# An antibody Fv against RuvA

The target is the Holliday junction branch migration complex subunit RuvA, from Acidobacteriota.

Target sequence: MSGYLRGRRLALEPERLVLDTNGVGYAVRIPLSTYFELDKLDPTAEIGLFIHTHVRADAIELFGFWTEAERTVFEHCLAVSGVGPRLAQVVLSGGSTTDLLNAIGGGNVAALTRIPGIGRKTAERMVLELREKAKTLLAEAGAEPPEAEPEAGREDEQEQAVSALVNLGYRASEAQRAVSRVLAEEPEMDFQELLRRSLRQLSRL

Starting heavy and light chains, each numbered sequentially: VH: QVQLQQSGGGSVKPGGSLKLSCSASGFSIEYELMSWVRQTPEKRLEWVASMMNESMIYYPDTVKGRFTISRDTVKNIVYLQMSSLRSEDTAMYYCVRFDKYGSYWGQGTTVTVSS VL: DVLLTQTPLSLPVSLGEQASISCRSSQSLLALNGDNQLEWYLQKPGQSPKLLIYKASNRASGVPDRFSGSGSGTDFTLKISRVEAEDLGIYYCFQEGVRSLTFGGGTKLEIK

Predicted complex (target, then binder):
Amino acid sequence: MSGYLRGRRLALEPERLVLDTNGVGYAVRIPLSTYFELDKLDPTAEIGLFIHTHVRADAIELFGFWTEAERTVFEHCLAVSGVGPRLAQVVLSGGSTTDLLNAIGGGNVAALTRIPGIGRKTAERMVLELREKAKTLLAEAGAEPPEAEPEAGREDEQEQAVSALVNLGYRASEAQRAVSRVLAEEPEMDFQELLRRSLRQLSRL
Amino acid sequence: QVQLQQSGGGSVKPGGSLKLSCSASGFSIEYELMSWVRQTPEKRLEWVASMMNESMIYYPDTVKGRFTISRDTVKNIVYLQMSSLRSEDTAMYYCVRFDKYGSYWGQGTTVTVSS
Amino acid sequence: DVLLTQTPLSLPVSLGEQASISCRSSQSLLALNGDNQLEWYLQKPGQSPKLLIYKASNRASGVPDRFSGSGSGTDFTLKISRVEAEDLGIYYCFQEGVRSLTFGGGTKLEIK
């Protein structure tokens, strides 16, 4: 279910927002990329987020996104068997969204299995069910069309991190600088942590 | 103040080689994407090389294999080694640092490739 | 690779007239956050290029508000509402990719 909430922040943490909408505090789960956009704002600023309402027999959860495109990707991921809302949120945290869409559009099952919580069977279902939608979403986001065969190599994670940051809206040179600085400090960093720390450097500028 | 001071260049016959230098001051090149851009006599701007570090070096197909970007982070200098030069490489070569809200350009160095 | 096509290549204008320059990209430049990653540069005679517009529509520091950028995705426009003598030069659109950088072919703005 797609919606929208507008209000002022009461609490902001890396994956959680409490949004005051006319005296009602909504607990909203957010991707890390949305956290960093919110962290740039004056704490008293009015905020608007695109909302997916996830309803279970025992819970109602709100997932919030900075853009409508991000919510659309989240909702498409939820339609895949084996992809729940927490895994879909991981997909959208900190730039992994572009790599996911590129891997899906290119049929790259191996790249998808590198995402925490995605096994081979789930990765194959994602490619089968989402390939054409991923190509459309990448085209709308300004990404290059995915290649049919993935490239192998150690520099793939550096380039993937830079590409993810560029697709989030950062200049390529700024993204490359942030990734390079983070890796100089800790060369043996996993992809999600690399992306988180690069985003923190970029948002603080 | 950020400044990019270029040197090198000149005239050379086809097949020859030249090495351009770009001395940076006011910032360290160690964590910056440094680029070379050339302007042809027809006033077209063409990117020819970029380097962030040893793992992030990029060239267009037009110069790949003939041009090499490199750097000395101690001296804070970026280089462009040009080999197998052709007449179409004749241009004003700029050292550039692209930045979030602008760019910093060197003064330009003329390279002329002619018989 | 992204190809940027500018039109016109030469734009004669009278002082005080409006000028309009088009840039068309072979690929969408719209990012997930809604920003368009296209820039406009102006190279005045005898100078290096200088940033004029970033993210398709934001004026760089010190750029007069007679300059405006617009467009999204693949089609972008730079407008100068009232051309002044200091606006003469060559205008380039530019995009910065992860593995490559692309300039448009340039538009020379000159007085009739």

All structures and binding outcomes here are computed predictions, not measurements.

## The first loop of each chain

The first variant is light S28T, at a serine that only grazes target E140. It ranks about level with the starting design, which stays the running best. Threonine makes no lasting contact, so this position probably contributes little.

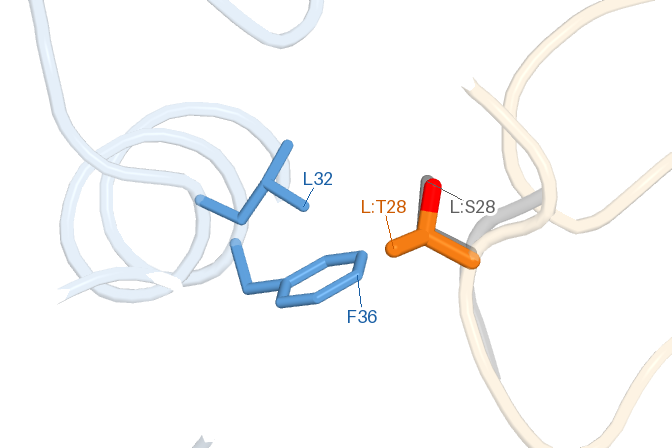
Light S28T near target L32 and F36, with the old side chain gray, the new one orange and target residues blue. These views use one predicted model apiece and draw its polar contacts as dashes; some don't hold up in repeat predictions, and the text doesn't count them.

Light Q37Y replaces a glutamine that hydrogen-bonds to the target backbone at V166, G169 and Y170 and rests against G169. The variant ranks worse and is dropped. No reliable pose emerges, but a rigid ring presumably cannot reproduce the bonding of a slender amide.

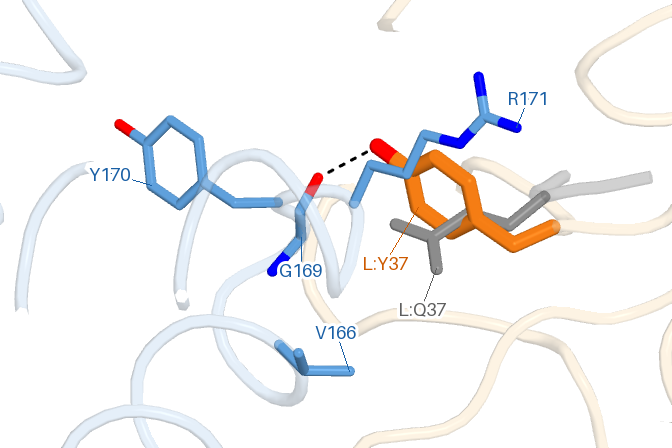
Light Q37Y with target V166, G169, Y170 and R171.

Heavy L33F changes a leucine lying against target S173 and Q176. The ranking hardly moves, and leucine stays. Phenylalanine covers the same residues, and despite new contacts elsewhere, extra hydrophobic bulk seems to offer little on this polar patch.

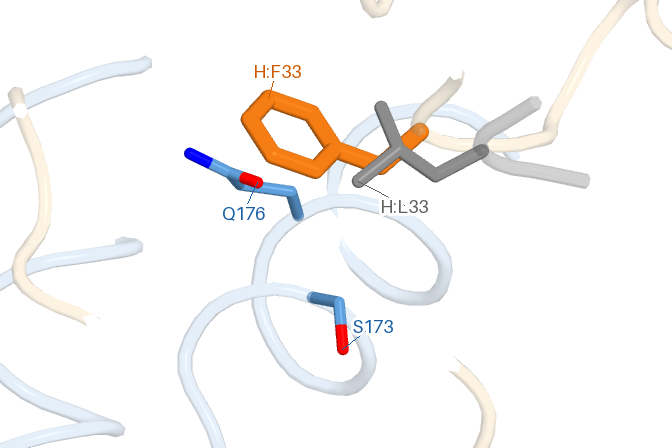
Heavy L33F with target S173 and Q176.

In light A31L, the original alanine brushes target A141 and the stretch from V166 to G169. This ranks worse and is set aside. The pose is too uncertain to interpret, though leucine may simply need more room than the site allows.

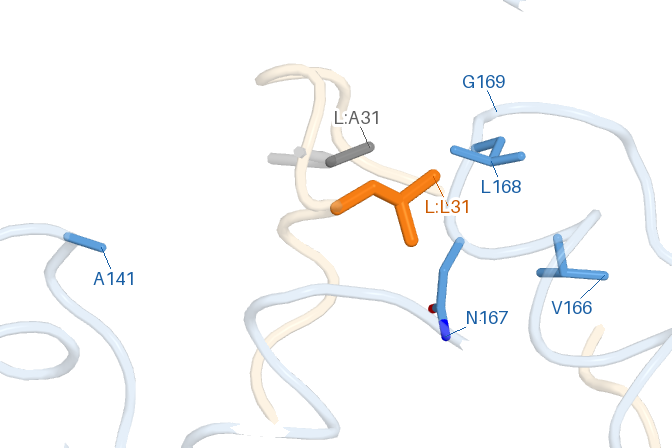
Light A31L with target A141 and V166 through G169.

## The heavy chain along the S173–R181 helix

Heavy Y31H/D99Y alters two loops. Heavy Y31 lies on target S180, R181 and A184. Heavy D99 forms a salt bridge with target R177 and a backbone hydrogen bond with R171, but also sits near the like-charged E174. The pair ranks better and becomes the running best.

Heavy H31 hydrogen-bonds to target S180, makes a backbone bond with R177 and still touches R181. Heavy Y99 lies against R177, and neighboring heavy F98 picks up contacts with R171 and R177. Relief of repulsion from E174 could explain the gain, as could histidine's polar contacts; the two substitutions are not tested separately.

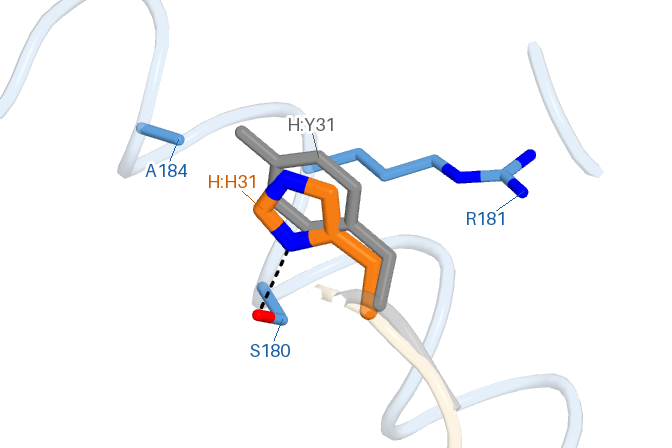
Heavy Y31H with target S180, R181 and A184.

Next comes heavy L33R/K100G. The leucine still rests on target S173 and Q176, while the lysine makes backbone hydrogen bonds with R171 and E174. This variant ranks better, and both substitutions carry forward. Arginine keeps the packing and adds a hydrogen bond to Q176, something neither leucine nor phenylalanine can offer. Glycine preserves the backbone bonds. The new polar contact is a plausible cause, though the credit belongs to the pair.

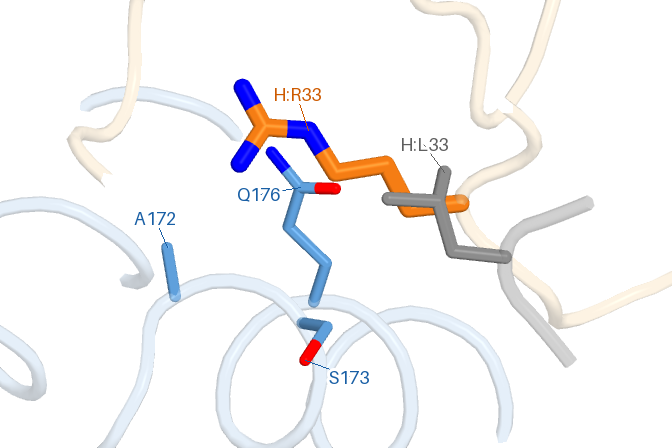
Heavy L33R with target A172, S173 and Q176.

Heavy E32L swaps a glutamate that lies against target R177 and forms a salt bridge with it. The result ranks far worse, so glutamate stays. Leucine still touches the arginine, but the salt bridge is gone, as is heavy F98's backbone bond to R177. Charge pairing appears to matter much more here than contact alone.

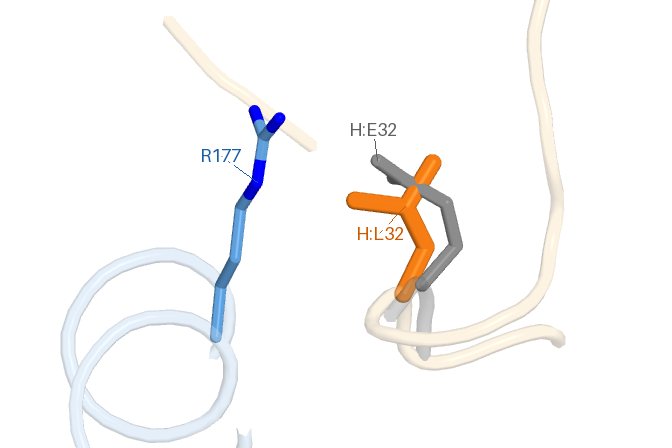
Heavy E32L with target R177.

Heavy M52T changes a methionine resting on target Q176 and S180. It ranks better and takes over as the running best. Threonine hydrogen-bonds to Q176 while staying packed against it. Nearby, heavy N53 shifts its hydrogen bond from target Q158 to S180, and heavy M56 moves from V162 to V179. A short polar side chain probably both satisfies Q176 and lets the loop settle against the helix.

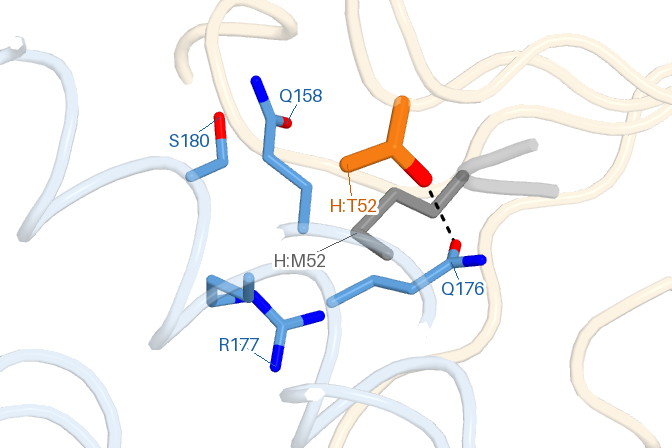
Heavy M52T with target Q158, Q176, R177 and S180.

Heavy E30Y/E32L replaces two glutamates, the first barely reaching target S180 and the second paired with R177. The variant ranks worse and is not kept. Tyrosine finds no stable partner, leucine only packs on R177, and the pose shifts, costing light Y41 its hydrogen bond to target R171. The missing salt bridge is the likely culprit, given the earlier result for heavy E32L alone.

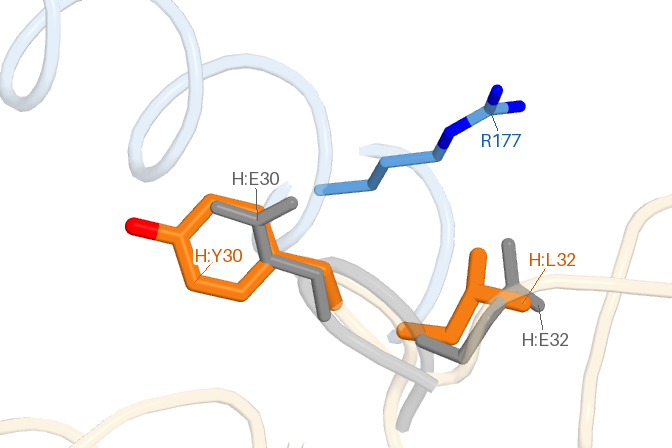
Heavy E30Y/E32L with target R177.

## The third loops, around R171 and V162

Heavy G102K/light V98Y involves both chains. The glycine makes a backbone hydrogen bond with target R171, and the valine sits on V162, S163 and V166. Together the substitutions rank worse and are discarded. Lysine loses the bond and brings a positive charge toward R171. Tyrosine contacts E159, V162 and S163 and makes a backbone bond with Q176, but leaves V166, while light R99 stops packing on E159. Either substitution could be responsible.

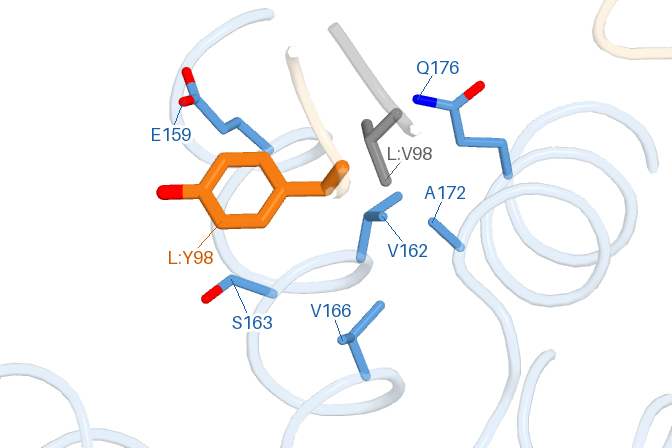
Light V98Y with target E159, V162, S163, V166, A172 and Q176.

Heavy G100K/G102F puts side chains on two glycines, both making backbone bonds with target R171 and the first also with E174. The ranking is essentially unchanged, and the glycines stay. Those bonds all survive, suggesting that these positions work through their main chain and do not strictly require glycine.

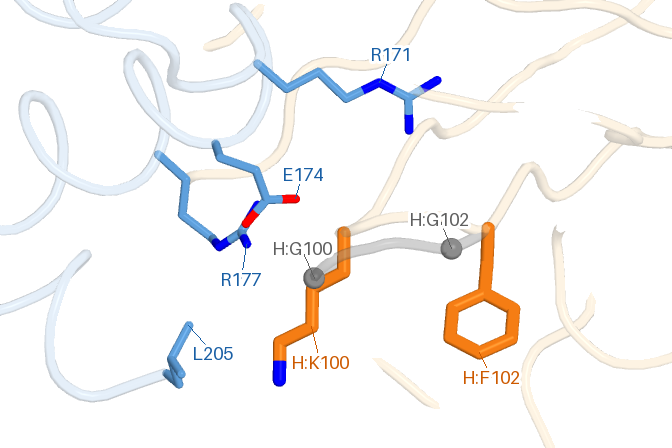
Heavy G100K/G102F with target R171, E174, R177 and L205.

Light F94Y/V98D changes a phenylalanine at the edge of target R171 and the valine on V162, S163 and V166. This one ranks worse and goes no further. Tyrosine remains marginal, while aspartate makes a backbone bond with Q176 but gives up the valine's packing. Light Q37 also loses its bonds to V166 and Y170, gaining one to G169. A charge probably suits this largely hydrophobic patch poorly, although the substitution is not tested alone.

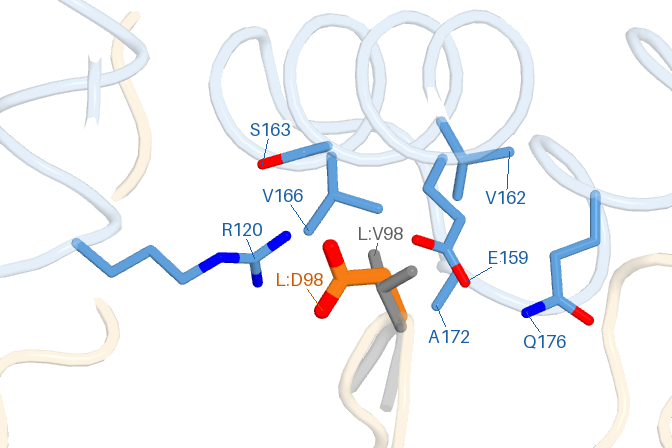
Light V98D with target E159, V162, S163, V166 and Q176.

## The heavy loops from R171 to S180

In heavy H31I/G100L, the outgoing histidine hydrogen-bonds to target S180 and packs on S180 and R181, and the glycine makes backbone bonds with R171 and E174. The variant ranks far worse, leaving the running best in place. Isoleucine touches R177, S180 and R181 without the hydrogen bond. Leucine lies against E174 and L205 and keeps the E174 bond, but loses the one to R171. Trading polar bonds for hydrophobic contact seems costly, though the loss cannot be assigned to either site.

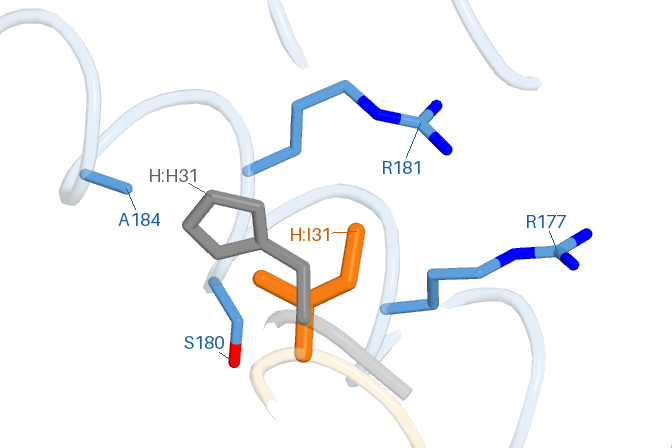
Heavy H31I with target R177, S180, R181 and A184.

Heavy F98L replaces a phenylalanine that rests on target R171 and makes a backbone bond with R177. It ranks about the same and is not adopted. Leucine keeps both interactions, so the aromatic ring appears dispensable.

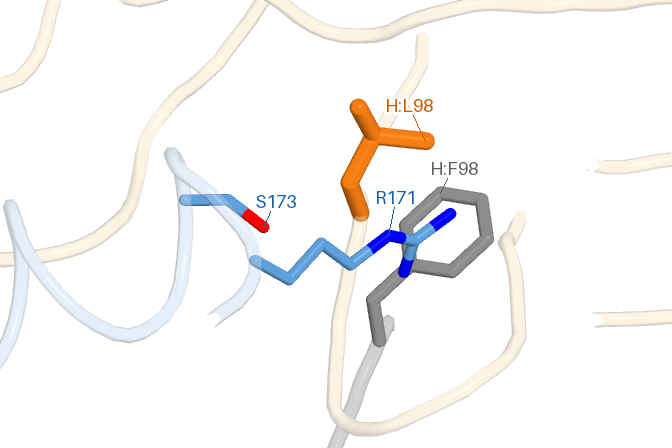
Heavy F98L with target R171 and S173.

Heavy T52H substitutes the threonine that packs on and hydrogen-bonds to target Q176. The design ranks far worse, and threonine is retained. Histidine touches Q176 and S180 but hydrogen-bonds to S180 instead. Heavy R33 loses its own bond to Q176, heavy N53 leaves S180, and heavy M56 leaves V179. Polarity alone seems insufficient: the larger ring probably disrupts the network that threonine accommodates.

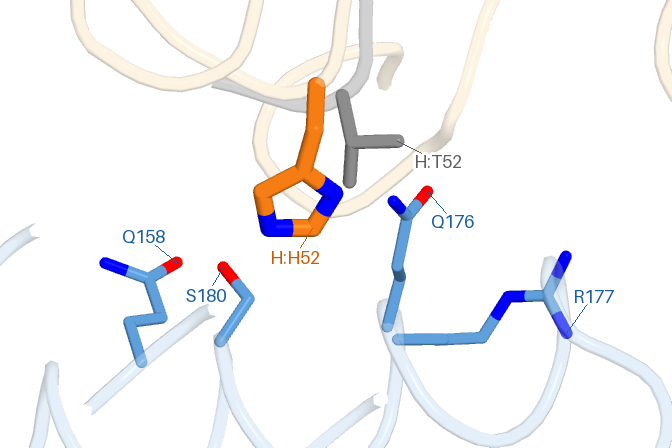
Heavy T52H with target Q158, Q176, R177 and S180.

## What RuvA wants from a binder

The overall best carries heavy Y31H/L33R/M52T/D99Y/K100G with an unchanged light chain. It ranks far better than the start, and its predicted interface is moderately confident.

Final sequences: VH: QVQLQQSGGGSVKPGGSLKLSCSASGFSIEHERMSWVRQTPEKRLEWVASMTNESMIYYPDTVKGRFTISRDTVKNIVYLQMSSLRSEDTAMYYCVRFYGYGSYWGQGTTVTVSS VL: DVLLTQTPLSLPVSLGEQASISCRSSQSLLALNGDNQLEWYLQKPGQSPKLLIYKASNRASGVPDRFSGSGSGTDFTLKISRVEAEDLGIYYCFQEGVRSLTFGGGTKLEIK

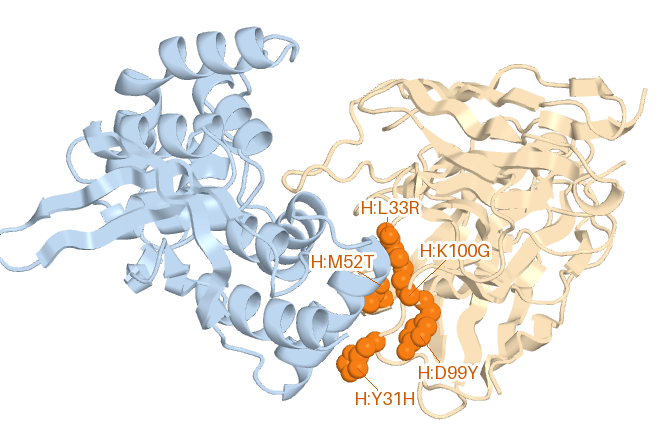
The final complex, with the target pale blue, the binder pale orange and side chains that differ from the start as orange spheres.

Along the target's S173–R181 helix, the predictions favor well-fitted polar partners. The best-supported choices are glutamate at heavy 32, pairing with target R177, and a small hydrogen-bonding residue at heavy 52, facing Q176. Heavy H31 at S180, heavy R33 at Q176 and an uncharged heavy Y99 against R177 also belong to the favored design, though each arrives in a pair. Heavy 98 accepts phenylalanine or leucine, while heavy 100 and 102 appear able to vary provided their backbone bonds to R171 survive.

On the light chain, the predictions favor keeping Q37 against the target backbone, a small residue at 31 and a compact hydrophobe at 98, over target V162 and V166. Light E39 and E96 pair with target R171, and light R99 with E155 and E159, although no variant tests these positions.

The changes to avoid, by these predictions, are neutralizing heavy E32, putting a bulky residue at heavy 52 or at light 31 or 37, and exchanging hydrogen bonds for hydrophobic contact alone.